User: The target is salutaridine reductase.
Target sequence: MGENAMSFRTILRQTYELTMSCLQTNYYGNKLVCKALIPLLQLSNSPRIVNVSSLFGQLQFVSNENARKELRNVDELTEEKVDKVVEGFLEDVKENLIDIKGWPTNYYAYIVSKAALNAYARVLGKNYPNIAINSVHPVYVKRTLLTTPG
Starting binder: MPRNNITIAIQLDPAGAGDDPAERDDDGDPLLNLKLTIEISSDDDDDDDDDDDDGVRLTVVLHNVSLDALSDKVEEVKDVVARAARRLRRR

Computed backbone of the complex, before any changes:
């Protein structure tokens, strides 16, 4: 039981901690940086933010239907709504409800963190229409590094 | 009218050696590495004399910054950017 069986509660706690760390880096941390930089960007004629994002952050990978619907509704999307989606996801991870709630079964922390970052970027664009928001996706970088066949 | 265009690329990663888990501070908060790539250029698109208004590119790398200190550290970067923008305007 000890060294050869990580208890279910230990696995669940470690899963939650890794998921929280992913959100703290990809979502909460990036949000804090963006917010701190807004006043500087407002001094520019043509301000631009470039985020490192992922194709895995596309809403098609957010399999929880309620979350996907909320994040897709850009016209009514707010930072608070994005925060609530993230908080609900973290609670579902903590309570071992990933499967029951229909979250992605693989890479769910990464998918949700990047989808939330993308959603926040859309909220930024609505709140600051003069700031250009661009994303760089790892898939494009990977394909650029690979030689094409033929 | 000379105006600055400011582009900021943000990359934020967990701090750690290679693929190790994120390091934490003494209070248990995660430590992060922040990379900001800041490009400041003038709003001049004439190609006759564009060699004197190439602008400034700054790369700021902050290692092992706690999540709760992140905003204060970014405020320090804003001062560096403001000074660079003033120098570009004087050129």
């Amino acid at each position: 039981m000890g060294e050869n069986a990580m208890s279910f509660r230990t696995i669940l706690r470690q899963t939650y901690e890794l998921t929280m760390s992913c959100l703290q880096t990809n979502y909460y941390g990036n949000k804090l940086v963006c917010k701190a930089l807004i006043p500087l960007l407002q001094l520019s004629n043509s301000p631009r933010i470039v985020n490192v994002s992922s194709l895995f952050g596309q809403l098609q990978f957010v399999s929880n239907e309620n979350a996907r619907k909320e994040l897709r509704n850009v016209d009514e999307l707010t930072e608070e709504k994005v925060d609530k989606v993230v908080e609900g996801f973290l609670e579902d991870v903590k309570e071992n409800l990933i499967d029951i709630k229909g979250w992605p079964t693989n890479y769910y922390a990464y998918i949700v963190s990047k989808a939330a970052l993308n959603a926040y970027a859309r909220v930024l664009g609505k709140n600051y229409p003069n700031i250009a928001i661009n994303s760089v996706h790892p898939v494009y970088v990977k394909r650029t590094l690979l030689t094409t066949p033929g | 009218m000379p105006r600055n265009n400011i582009t900021i690329a943000i990359q934020l990663d967990p701090a750690g050696a290679g693929d190790d888990p994120a390091e934490r501070d003494d209070d248990g908060d995660p430590l992060l590495n922040l990379k900001l790539t800041i490009e400041i250029s003038s709003d001049d698109d004439d190609d006759d004399d564009d060699d004197d208004d190439d602008g400034v590119r700054l790369t700021v790398v902050l290692h092992n910054v706690s999540l709760d200190a992140l905003s204060d550290k970014v405020e320090e970067v804003k001062d560096v950017v403001a000074r660079a923008a003033r120098r570009l305007r004087r050129r």

Advisor: All structures and binding effects here are computed, not measured, and may be mistaken.

User: Binder I8 packs against target L37 and L41, and N5 against target S46. What happens to predicted binding with N5T and I8L?

Advisor: It likely goes down. L8 keeps both contacts, but T5 only grazes the target, and binder I10 loses target L37. Leucine's different branching may disturb nearby packing, though either change could be responsible.

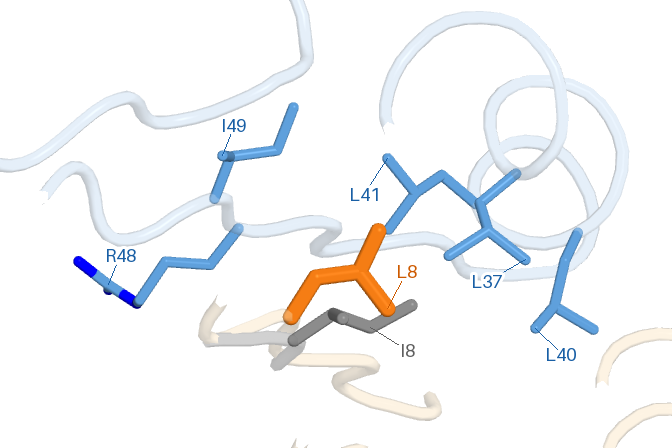
I8L near target L37 and L41, with the old side chain gray, the new one orange and target residues blue. In every panel, a dashed line is a polar contact in that particular model; the text follows the consensus of the predictions, so the two can differ.

User: Binder T7 touches target R48, and binder L32 touches target T25. Are T7Y and L32W expected to increase affinity?

Advisor: No, a large decrease is expected. Y7 still meets R48, and W32 spreads over target Q24, T25 and G29, but the binder shifts and loses other contacts. Tryptophan may be too bulky against this helix.

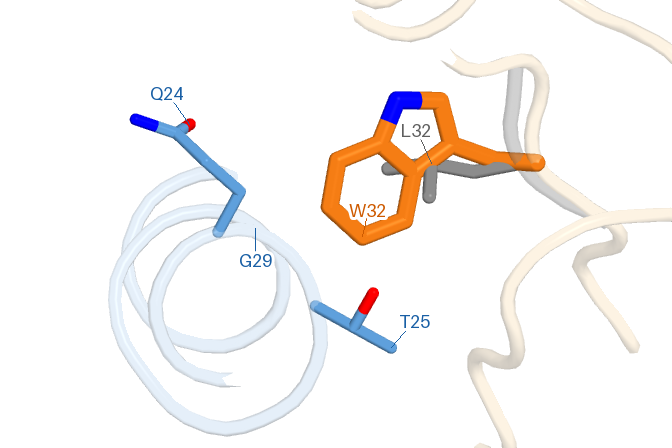
L32W beside target Q24, T25 and G29.

User: Binder A9 rests on target V50, and I10 on target V33 and L37. After A9V and I10V, does modelled binding go down?

Advisor: No, it is predicted to stay level, so the template stands. V9 keeps V50, while V10 trades L37 for target I49 and adds a backbone hydrogen bond to target V52. Valine suits strands, which may explain the tolerance.

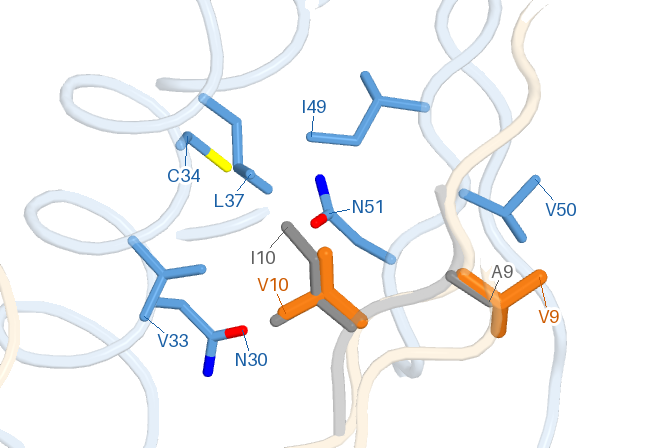
I10V and A9V near target V33, I49 and V50.

User: Binder L67 touches target Q24 and L32, while I8 sits against target L37 and L41. Relative to the template, would I8M and L67M be expected to raise or lower binding?

Advisor: Lower it, most likely. M8 additionally reaches target L40, but M67 swaps both partners for target G29. Flexible methionines may fit less snugly than the branched originals.

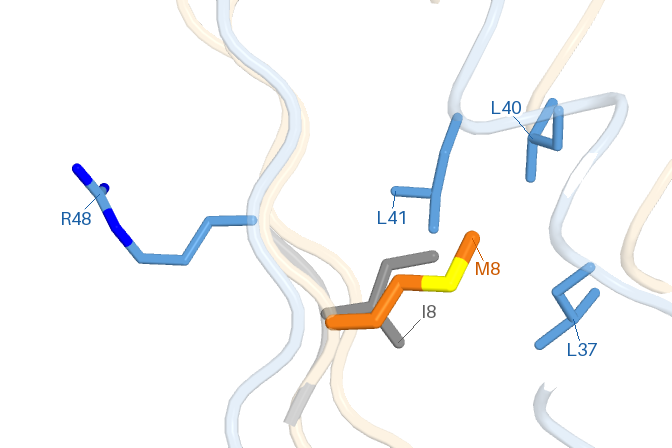
I8M among target L37, L40 and L41.

User: Binder V74 contacts target V33, A36 and L37, and A9 contacts target V50. What do A9L and V74W do to predicted binding?

Advisor: It likely drops sharply. L9 keeps V50, but W74 loses L37, and binder L70 leaves target G29 and V33. The large ring plausibly props the two helices apart.

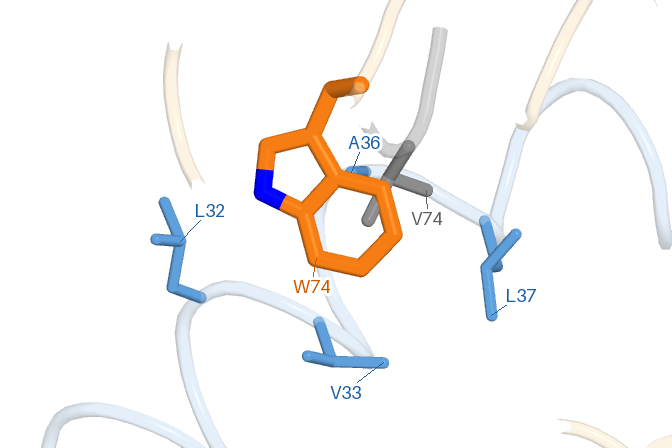
V74W facing target V33, A36 and L37.

User: Binder P30 touches target Q24, and I8 lies on the target's L37 and L41. Are I8D and P30R predicted to increase affinity?

Advisor: No, a decrease is expected. The binder moves, D8 leaves the leucines to hydrogen-bond with target S44, and R30 hardly reaches Q24. A charge is probably unwelcome on that hydrophobic patch.

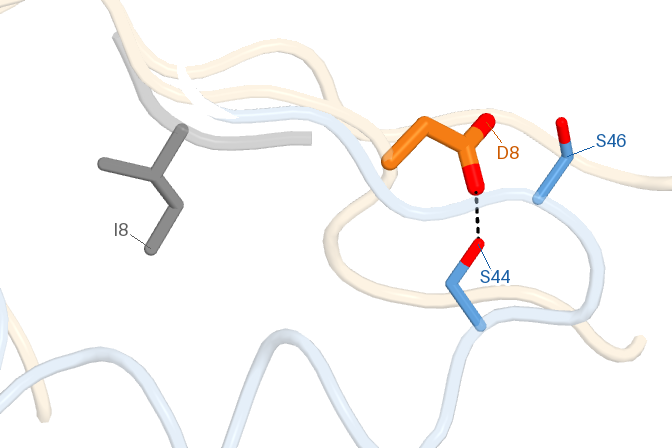
I8D near target S44 and S46, with the old binder overlaid on the new pose.

User: Binder L12 packs against target G29 and N30, and I8 against those same leucines. Does computed binding fall after I8K and L12W?

Advisor: Yes, a steep fall is predicted. The binder repositions, and although W12 gains contacts including target V33 and N51, K8 loses both leucines and its backbone pairing with target V50. Charge again seems unsuitable there, though tryptophan's bulk may contribute.

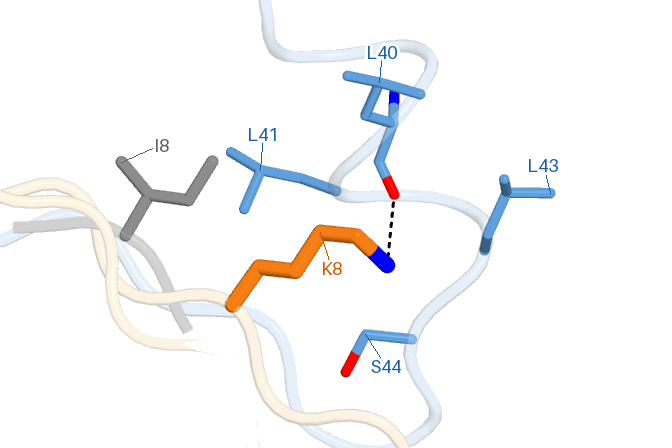
I8K near target L40, L41 and S44, with the old binder overlaid on the new pose.

User: Binder R3 touches target N45, and L36 brushes target V33 and L37. Compared with the template, are R3Q and L36V predicted to raise or lower binding?

Advisor: Lower it, most likely. Q3 only skims N45, V36 only skims L37, and binder L67 loses target L32. The shorter side chains may leave the interface looser.

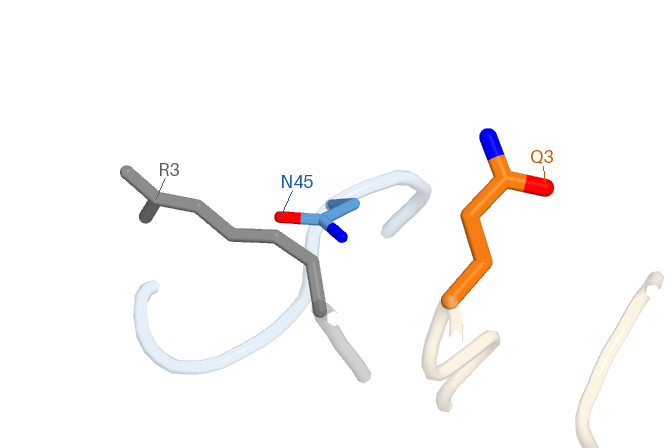
R3Q by target N45, with the old binder overlaid on the new pose.

User: Binder R3 and T7 meet target N45 and R48, respectively. What happens to modelled binding with R3M and T7R?

Advisor: It likely stays put, and the template is unchanged. M3 settles on target L43, and R7 lies against R48 despite their like charges. That contact may be exposed enough for water to soften the repulsion.

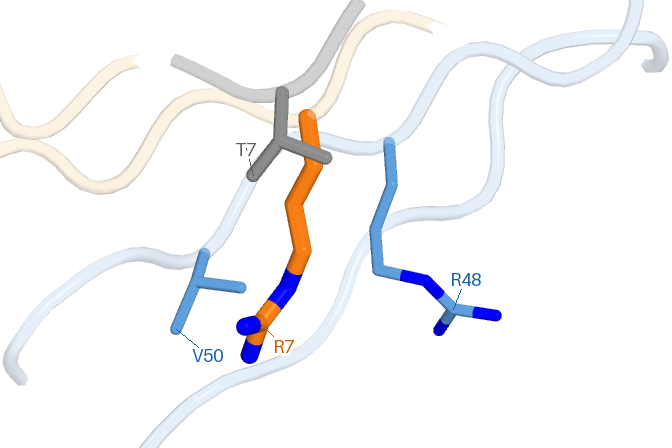
T7R alongside target R48 and V50.

User: Binder L32 contacts target T25, and S71 grazes target L32 and A36. Are L32F and S71R expected to increase affinity?

Advisor: No, a large decrease is expected. F32 adds target Q24 and R71 packs against target L32, but binder L67 loses Q24 and binder L34 loses target V33. The larger side chains may displace their neighbors.

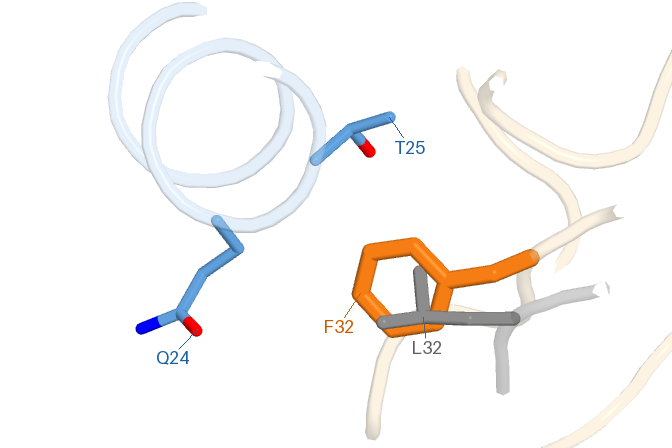
L32F beside target Q24 and T25.

User: Binder Q11 touches target V52, and L12 touches target G29 and N30. After Q11R and L12F, does computed binding go down?

Advisor: Yes, it is predicted to. R11 keeps V52 and F12 adds target T25, but binder L70 loses G29. Like tryptophan earlier, a ring at position 12 may crowd the site.

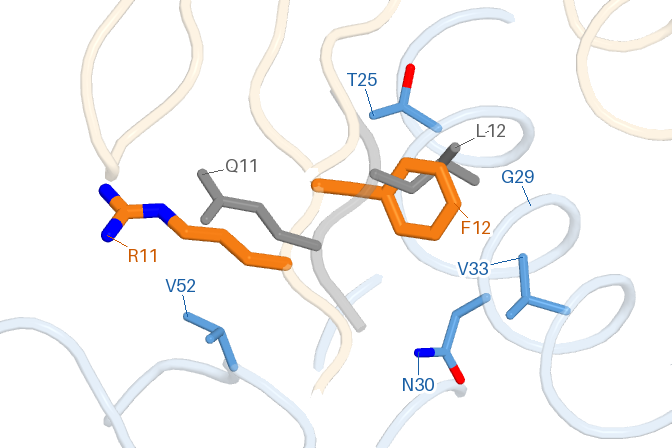
L12F and Q11R near target T25, G29, N30 and V52.

User: Binder R89 has no stable target contact, and Q11 rests on target V52. Relative to the template, would Q11N and R89L be expected to raise or lower binding?

Advisor: Raise it, most likely, so this becomes the template. N11 keeps V52, L89 brushes target L43, and binder N4 and N5 gain hydrogen bonds to target N45 and S46. Leucine may suit that hydrophobic neighbor better than arginine, but this step cannot separate the two changes.

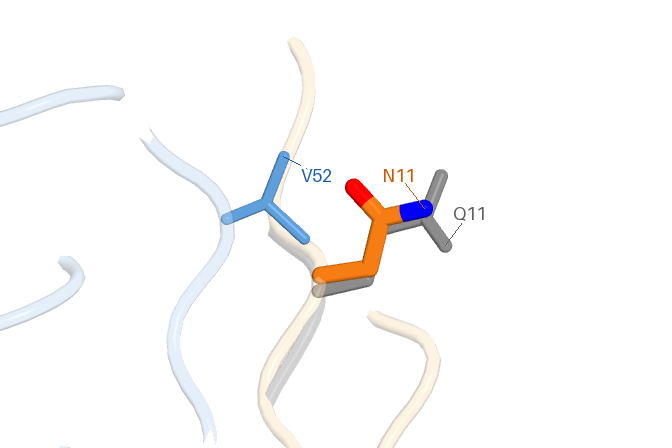
Q11N next to target V52.

User: Binder I10 now packs against target V33 and C34, while A82 grazes target L40 and L43. What happens to predicted binding with I10A and A82G?

Advisor: It likely goes down. G82 still grazes both leucines, but A10 makes only faint contacts. Alanine may leave a gap that valine could fill, and glycine may weaken the binder's helix.

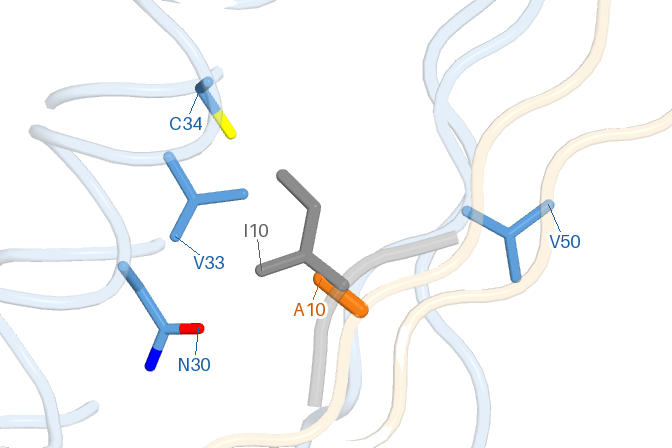
I10A near target N30, V33, C34 and V50.

User: Binder R24 hydrogen-bonds to the backbone of target E17, and E23 has no lasting contact. Are E23G and R24F predicted to increase affinity?

Advisor: Yes, an increase is expected, and both join the template. F24 lies against target E17 and S21, G23 stays out of contact, and binder L67 gains target Y28. The ring may cover the helix surface better, or glycine may help the loop turn.

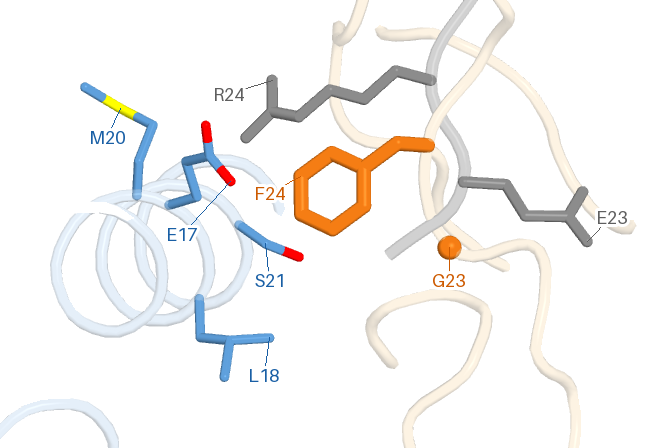
R24F and E23G near target E17 and S21.

User: Binder L32 touches target T25, and L67 touches target Y28 and L32. Does modelled binding fall after L32Q and L67Y?

Advisor: Yes, it is predicted to fall sharply. Q32 hydrogen-bonds to T25, while Y67 trades target L32 for Q24. A polar bond apparently cannot make up for the two leucines' hydrophobic fit.

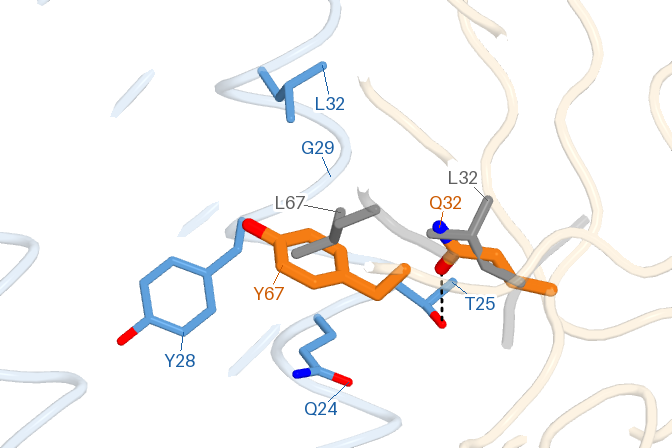
L67Y and L32Q near target Q24, T25, Y28 and L32.

User: Binder N4 hydrogen-bonds to target S44 and N45, and binder L32 packs against target T25. Compared with the template, are N4T and L32Y predicted to raise or lower binding?

Advisor: Lower it greatly, most likely. The binder shifts, T4 loses those bonds, and Y32 moves to target Q24. Either change could matter, but every replacement of binder L32 accompanies a large predicted loss, suggesting leucine fits particularly well.

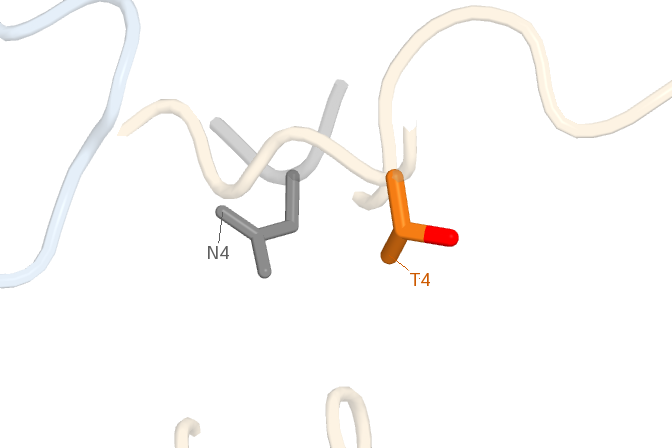
N4T with the old binder overlaid on the new pose and no target residue near enough to draw.

User: Which design comes out best, and what does this target want?

Advisor: The best predicted binder carries Q11N, E23G, R24F and R89L: MPRNNITIAINLDPAGAGDDPAGFDDDGDPLLNLKLTIEISSDDDDDDDDDDDDGVRLTVVLHNVSLDALSDKVEEVKDVVARAARRLLRR

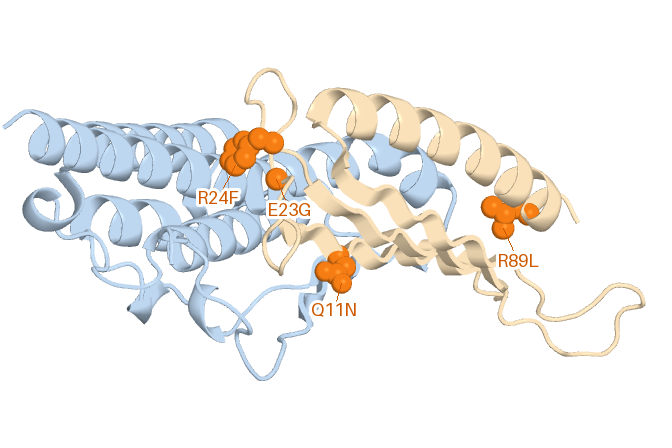
The final complex, with the target pale blue, the binder pale orange and changed side chains as orange spheres.

The predictions favor a binder strand paired with target R48, V50 and V52, with N4 and N5 hydrogen-bonding to target residues 44–46. Branched hydrophobic side chains carry the core: binder I8 on target L37 and L41, isoleucine or valine at 10 on target V33, L12 on target G29 and N30, and L32 on target T25. The binder's L67, L70 and V74 cover the target helix from Y28 to L37.

At the edges, the favored design has F24 against target E17 and S21, N11 on target V52, and L89 by target L43. Since all changes come in pairs, individual credit remains uncertain. The predictions argue against charge at binder position 8, alanine at 10, glutamine at 32, and aromatic rings at 12, 32, 67 or 74, even where these add contacts.